Mutating an antibody Fv against a glycosyl transferase family 28 protein

The target was a glycosyl transferase family 28 C-terminal domain-containing protein from Lactobacillales: MIFVTVGSQKFQFNRLIKMVDKFIEDGKISDNEVIGQIGSCSYEPKNFKTKKFYEKIFINELYDKADIIITHGGTGSIISALERNKKVIVIPRESKYGEHVDDHQFQITKLFVELNYCFEATDEESFSRCLARISEHKFSKFKSNNDFFFSNLLNLINSESV

The starting binder was an antibody Fv: VH: EVQLQQSGTVLARPGTSVKMSCKASGYDFEWHYMHWVKQRPGQGLEWIGSIAAFFGSTNYKQKFKGKAKLTAVTSASTAYMEVNSLTNEDSAVYYCTRVDEDELKAYWGQGTLVTVSA VL: DIQMTQTTSSLSASLGDRVTIGCRASQDIDNDVNWYQQKPDGAVRLLIYYADTLTSGVPSRFSGSGSGTHFSLTISNLEQEDIGTYFCHQSHSALQTFGSGTKLEIK

In silico complex, binder last:
Amino acid sequence: MIFVTVGSQKFQFNRLIKMVDKFIEDGKISDNEVIGQIGSCSYEPKNFKTKKFYEKIFINELYDKADIIITHGGTGSIISALERNKKVIVIPRESKYGEHVDDHQFQITKLFVELNYCFEATDEESFSRCLARISEHKFSKFKSNNDFFFSNLLNLINSESV
Amino acid sequence: EVQLQQSGTVLARPGTSVKMSCKASGYDFEWHYMHWVKQRPGQGLEWIGSIAAFFGSTNYKQKFKGKAKLTAVTSASTAYMEVNSLTNEDSAVYYCTRVDEDELKAYWGQGTLVTVSA
Amino acid sequence: DIQMTQTTSSLSASLGDRVTIGCRASQDIDNDVNWYQQKPDGAVRLLIYYADTLTSGVPSRFSGSGSGTHFSLTISNLEQEDIGTYFCHQSHSALQTFGSGTKLEIK
């Protein structure tokens, strides 16, 4: 199972949903159980099940049962997947598409990628490369007590709040 | 409109079993947990357990493990609860309920009254 | 198991009063507290979701607050229809729990 989430923010992220929908239609994603949380997104995919929101215990079981998580650049979603040792592809929101007020998700995603915790995709070509590599790639084990990682993450969060 | 319609009143003898139903309509049944709640006369609400048809997974409060059995039939949009080895302590109203995160609303069945007497 | 404690079992108040019903969790549950109302006829409805979010169709005189282990439900400008029993509820764990309830009467 692949779990696809854009979180619960009010910003549209149809680009992520459309990309996944197209890749299923084109046969580039062959997992029959692709399930999504689309929040406030207006695009309704044709090729996989979505809901705007799920009850917390249902969401947690989606994380538990998934083999691959495709997510926006929200720290909470990434950590939820990594704590469960899931393979993660992050498609960060971008301000140039009106998907967020800034590009802070790129900075957060870069930190996770540098530590070999996940892949980043920003377009169809990079997404295709992530999908081709995801099954064989050896990700680092996520360590919730990694002082270097959490120091850098806190610095990014604190710079956003000011 | 979302509705949860529960099966009717049951009069049962001690040591027997009862299976009650909760028929759902107006929403996508398998994509939500269905929760079951017990209320004895003059008492509060007691959570029994939950089931999600999509996962085929159940959760039970410890005291109800082996006592209550939750099942679901997706094609009929119906959740079931069977309570076995009935005693007077099982005399209660039993509710099914679900939460809708999209509408921030909870839906409750009308309750099934179970009375256990010799 | 996460225990939810409502130390007040009943309250009596006058129309127009402001009442507050408290609830404590046995551990930190963030904001995963919900408040339910049970009317005298047995009907149950959700009032507050996630500690402070008013649910659809519930009057604005109801409000919730708290996080961590201490939570409260406040009813301002008490009305006759507010008679009933109020339960706090935690949905932090897959093993959910109700408080024992606080019965509200209008004198």

The site centered on a target helix carrying hydrophobic I57, F58 and L62 among charged K56, E61 and K65. Neighboring strands supplied I35, K49 and K51, and loops supplied E33 and the stretch from K52 to E55. Numbering runs sequentially along each chain and follows no antibody scheme. All structures and binding effects here were predicted by computation, and none was measured. Each mutant was compared with its parent, the best design up to that point.

1. The first mutant combined heavy-chain H32Y and F54Y. The histidine had only grazed target K51 and F58, while the phenylalanine lay against target I35 and F58. Computed binding went up, and this mutant became the parent. Heavy-chain Y32 rested on target K51 and hydrogen-bonded to it, and heavy-chain Y54 kept the old packing while adding a hydrogen bond to target E33. Either tyrosine may have helped by offering a hydroxyl to a charged neighbor.

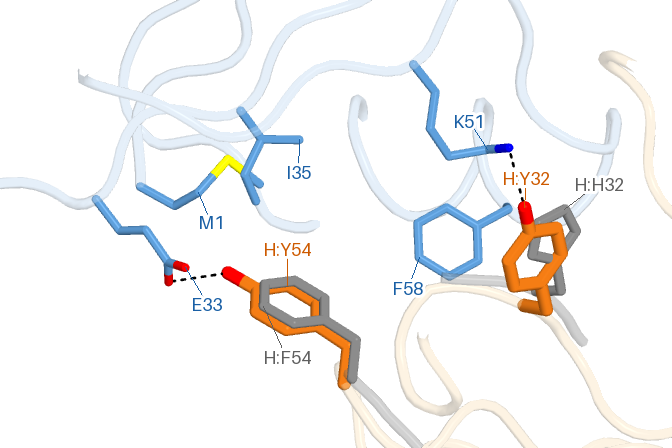
Heavy-chain F54Y and H32Y are shown near target E33, I35, K51 and F58, with old side chains gray, new ones orange and target residues blue. The close-ups each come from a single predicted structure, whose polar contacts are dashed; a bond that most other predictions lack is treated as absent in the text.

2. Heavy-chain S50G removed a serine that brushed target I57, and heavy-chain Y54F removed the hydroxyl bonded to target E33. The pair was predicted to be harmless but no improvement, so the parent stayed. The bond to target E33 vanished, while heavy-chain N59 and light-chain A94 settled against target I57. That bond may have mattered little, or the new packing may have offset its loss.

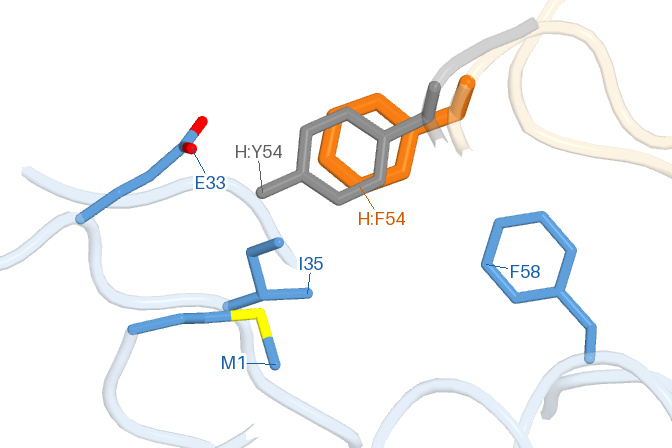
Heavy-chain Y54F is shown beside target E33, I35 and F58.

3. Heavy-chain W31L replaced a tryptophan lying on target I35, K49 and F58, and heavy-chain E101P replaced a glutamate against target F53, Y54 and E55. Together they were predicted to stabilize the complex, and both were carried forward. The leucine lay along target K49 and K51, the proline kept the glutamate's contacts, and heavy-chain E30 gained a salt bridge to target K49. Proline plausibly stiffened CDR-H3 and relieved repulsion from target E55, though its share of the gain was not isolated.

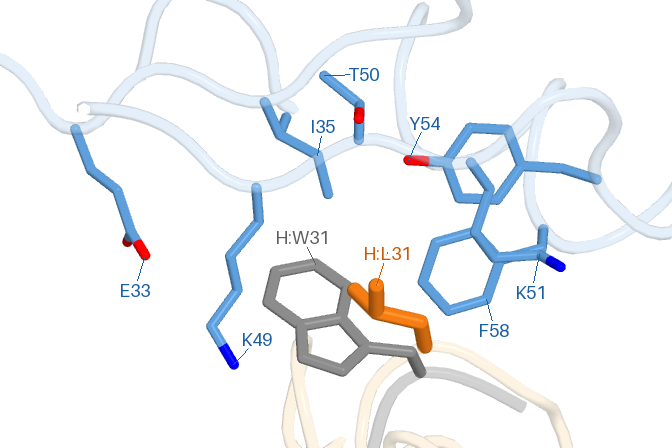
Heavy-chain W31L is shown among target I35, K49, K51 and F58.

4. This mutant carried heavy-chain D28N, Y33F and F55Y. The aspartate had formed a salt bridge with target K49, the tyrosine had covered target I57 and F58 while hydrogen-bonding to E61, and the phenylalanine had contacted target F58, E61, L62 and K65. Computed binding fell sharply, and the parent was kept. No reliable bound arrangement emerged, so contacts could not explain the fall. Lost polar pairings or crowding by the added hydroxyl were possible causes.

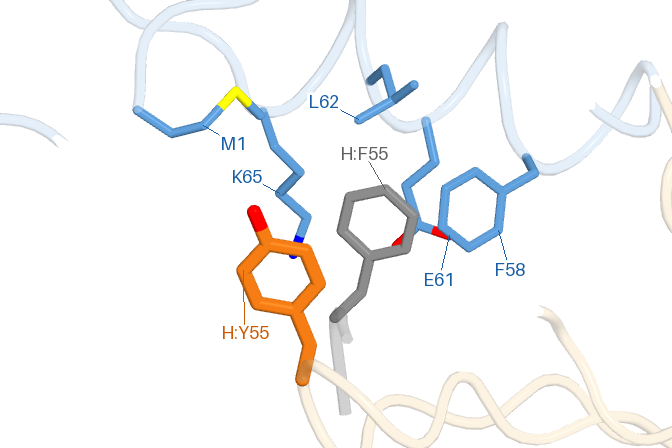
Heavy-chain F55Y, laid onto the parent's pose, is shown with target F58, E61, L62 and K65.

5. Heavy-chain E30L and P101D came with light-chain D30S. The glutamate had paired with target K49, the proline had rested on target F53, Y54 and E55, and the light-chain aspartate had no lasting contact. The set was predicted to be harmful and was dropped. The leucine gave up the salt bridge, and heavy-chain Y54 lost contact with target F58. Heavy-chain D101 hydrogen-bonded to the backbone of target E55, but probably paid for bringing negative charge back beside that acid.

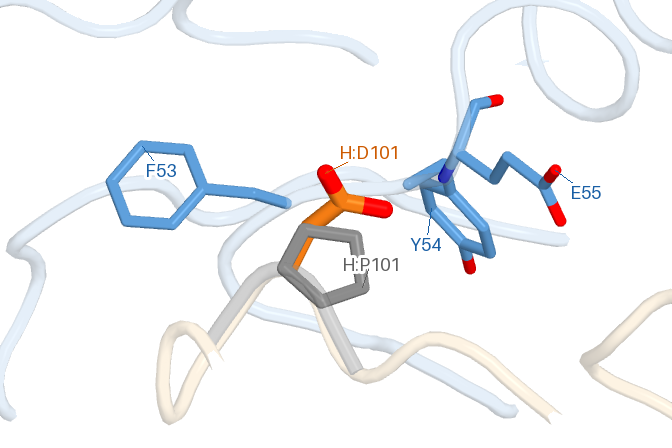
Heavy-chain P101D is shown against target F53, Y54 and E55.

6. Heavy-chain L31Q changed the leucine on target K49 and K51, and heavy-chain F55M changed the ring spanning target F58, E61, L62 and K65. The pair was predicted to destabilize the complex greatly, and the parent remained. Although the glutamine added a hydrogen bond to target Y54, the methionine missed target K65, and heavy-chain Y54 came off target F58. The new bond apparently could not repay poorer coverage of the helix.

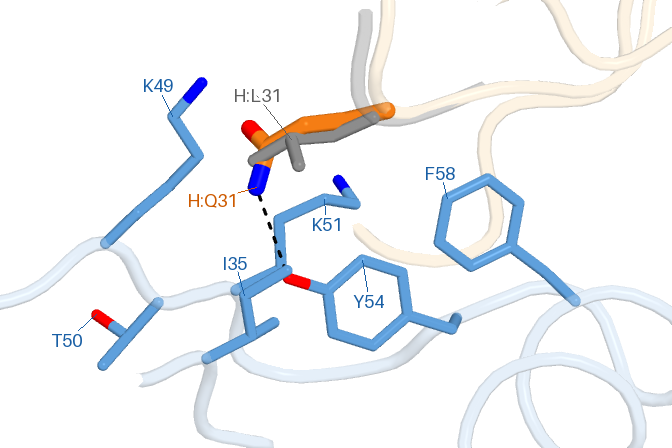
Heavy-chain L31Q is shown near target K49, K51 and Y54.

7. Heavy-chain A52F enlarged an alanine touching target F58, while heavy-chain Y54F again removed the hydroxyl bonded to target E33. Computed binding went down steeply, and neither was kept. The Fv could not be placed with confidence. Since Y54F had been tolerated in mutant 2, the likelier cause was a ring too bulky for the alanine's space.

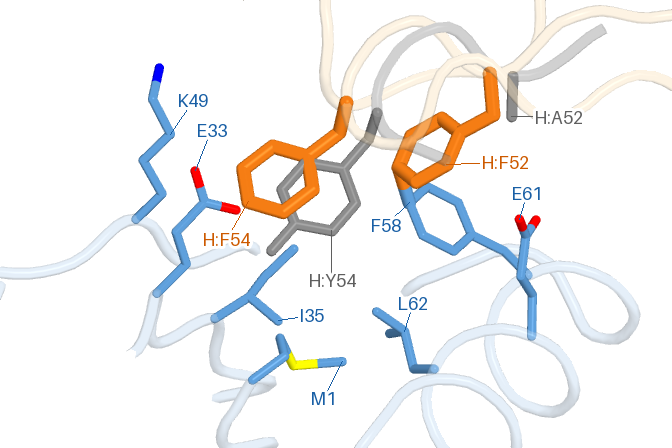
Heavy-chain A52F and Y54F are shown with target E33, I35, F58 and E61.

8. Heavy-chain F55L replaced the ring on the target helix, and light-chain A94G trimmed a residue that skimmed target I57. These mutations were predicted to be harmful, so the parent stood. The leucine reached the same residues as the ring and added a backbone hydrogen bond to target K65, and the glycine still skimmed target I57. The contacts did not explain the loss, though a smaller packing surface or a looser CDR-L3 might have.

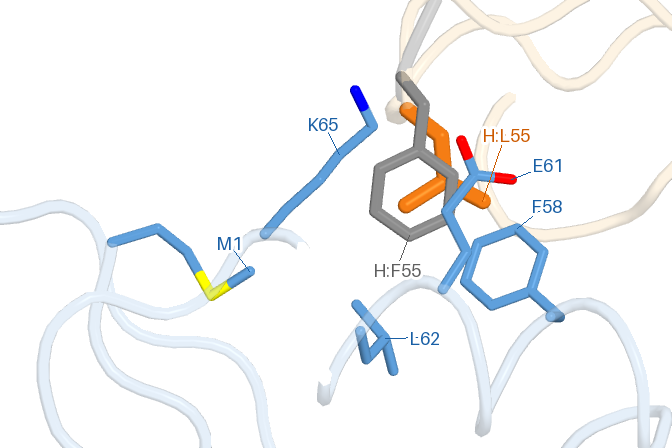
Heavy-chain F55L is shown against target F58, E61, L62 and K65.

9. Heavy-chain P101A altered the proline on target F53, Y54 and E55, and light-chain Q96N shortened a glutamine in faint contact with target E55 and I57. Computed binding declined, and the mutant was set aside. The alanine touched only target E55, and the asparagine made no steady contact. Heavy-chain H35 lost its hydrogen bond to target E55, and heavy-chain D102 its salt bridge to target K51, suggesting that proline had helped position its neighbors.

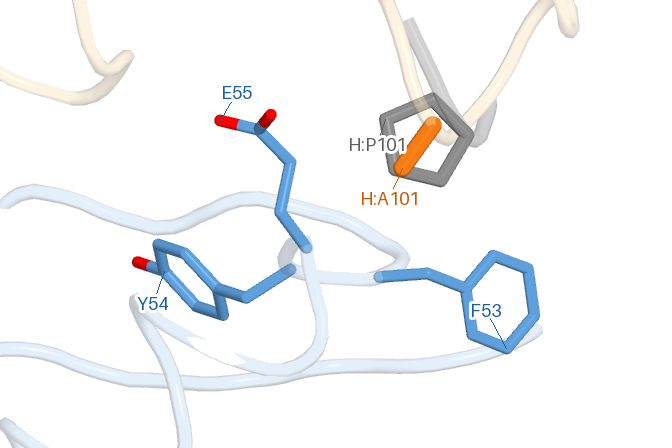
Heavy-chain P101A is shown beside target F53, Y54 and E55.

10. Heavy-chain E30L and A52S were joined by light-chain H92D. The glutamate had paired with target K49, the alanine had touched target F58, and the histidine had no stable partner. The combination was predicted to be helpful and became the parent. Light-chain D92 formed a salt bridge and a backbone hydrogen bond with target K56, and light-chain Q96 gained a hydrogen bond to target E55. Both new heavy-chain residues made only glancing contact, so the added charge pair was the likeliest source of the gain, although it was never tested alone.

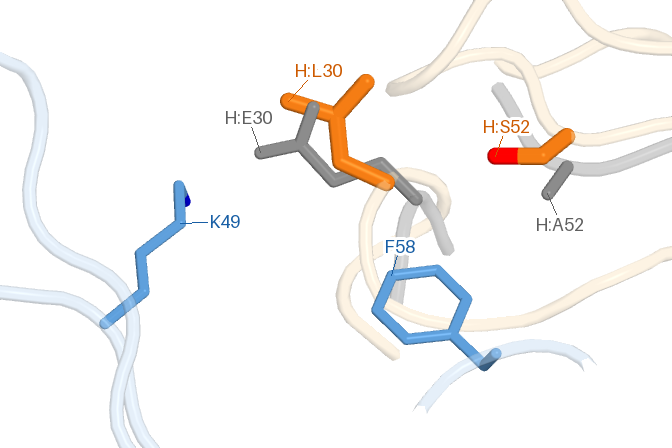
Heavy-chain E30L and A52S are shown near target K49 and F58.

11. Heavy-chain L30T replaced a leucine that grazed target K49 and F58, and heavy-chain F55V replaced the ring on target F58, E61, L62 and K65. Predicted to destabilize the complex, the pair was discarded. The threonine hydrogen-bonded to target K49, but the valine reached only target E61 and K65. It was probably too short to cover the hydrophobic part of the helix.

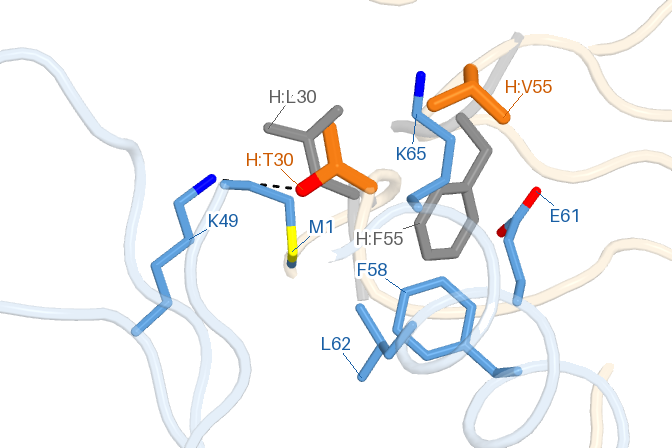
Heavy-chain F55V and L30T are shown with target K49, F58, E61, L62 and K65.

12. Heavy-chain S52D changed a serine lightly touching target F58, and heavy-chain P101L changed the proline on target F53, Y54 and E55. The mutations were predicted to be very harmful, leaving the parent in place. The aspartate pressed on target F58 but sat close to target E61, and the leucine lost contact with target E55. Charge repulsion and a less constrained CDR-H3 could both have contributed.

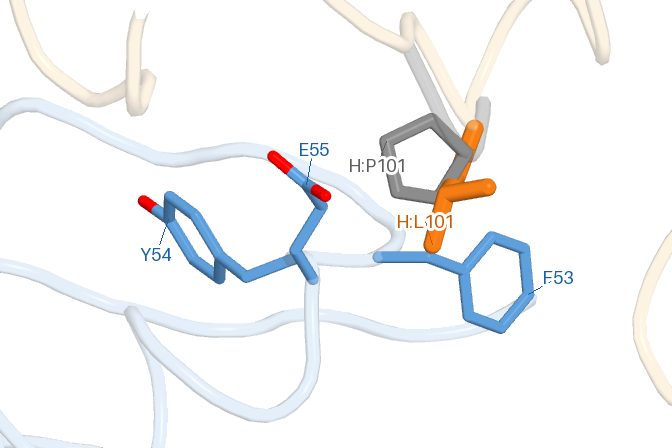
Heavy-chain P101L is shown next to target F53, Y54 and E55.

13. Heavy-chain Y33K was paired with heavy-chain D102N. The tyrosine had contacted target I57, F58 and E61, while the aspartate had formed a salt bridge with target K51 and hydrogen bonds to the backbone of target K52 and F53. Computed binding dropped far below that of the parent, which was retained. The lysine gained a salt bridge to target E61, but heavy-chain Y32, D100 and residue 102 all lost their bonds to target K51. Disrupting that network probably outweighed the new pairing.

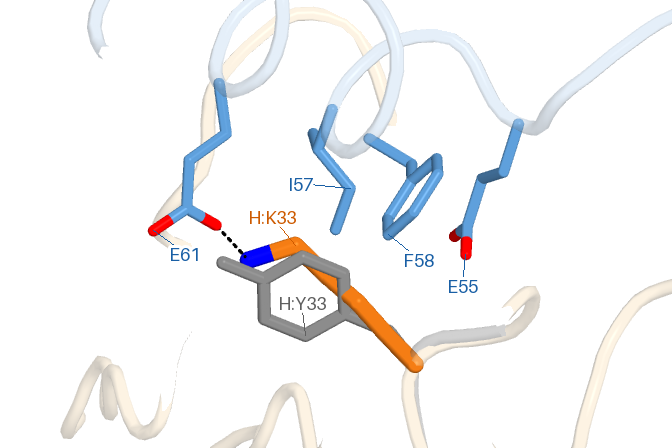
Heavy-chain Y33K is shown among target E55, I57, F58 and E61.

14. Heavy-chain Y54D replaced the tyrosine on target E33, I35 and F58, and heavy-chain D102N again neutralized a partner of target K51. This mutant was predicted to destabilize the complex severely and was not kept. Heavy-chain D54 lost the ring's packing and faced the like charge of target E33. As in mutant 13, the CDR-H3 salt bridges to target K51 disappeared, which implicated D102N without separating it from its companion.

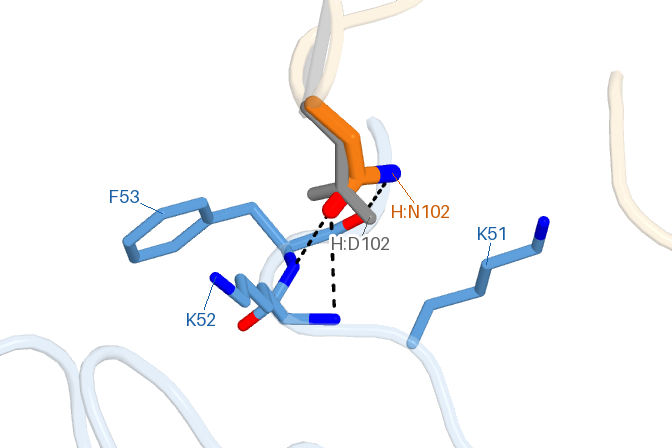
Heavy-chain D102N is shown with target K51, K52 and F53.

The best design overall was mutant 10, with computed binding far above that of the starting Fv. It carried heavy-chain E30L, W31L, H32Y, A52S, F54Y and E101P, plus light-chain H92D.

Its sequence was: VH: EVQLQQSGTVLARPGTSVKMSCKASGYDFLLYYMHWVKQRPGQGLEWIGSISAYFGSTNYKQKFKGKAKLTAVTSASTAYMEVNSLTNEDSAVYYCTRVDPDELKAYWGQGTLVTVSA VL: DIQMTQTTSSLSASLGDRVTIGCRASQDIDNDVNWYQQKPDGAVRLLIYYADTLTSGVPSRFSGSGSGTHFSLTISNLEQEDIGTYFCHQSDSALQTFGSGTKLEIK

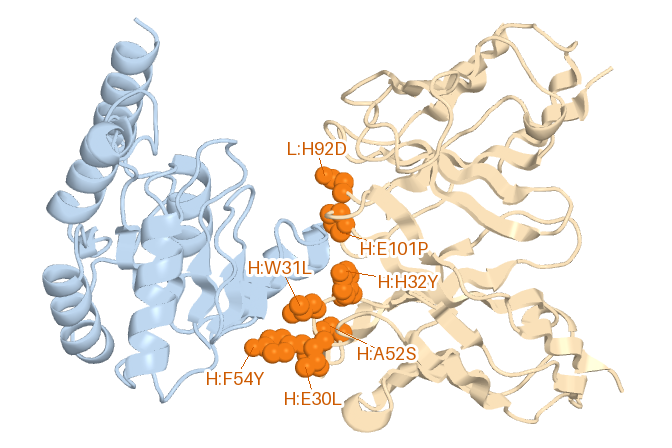
The whole final complex is shown with the target pale blue, the binder pale orange and the side chains that differ from the start as orange spheres.

The predictions favored aromatic packing on the target helix, surrounded by acids facing the target's lysines. Heavy-chain Y33 and F55 covered the helix, and every mutant replacing either had lower computed binding, though always alongside other mutations. Heavy-chain position 54 suited a ring, either tyrosine or phenylalanine. Heavy-chain D28 met target K49, heavy-chain Y32, D100 and D102 held target K51, and light-chain D32 and D92 paired with target K56. The preferred designs also had heavy-chain L31 along the strand lysines, heavy-chain P101 against the target loop, and a small, uncharged residue at heavy-chain position 52.

The predictions disfavored acids near target E33, E55 or E61, bulk at heavy-chain position 52, and loss of negative charge around target K51. They also argued against trading established packing for an extra hydrogen bond.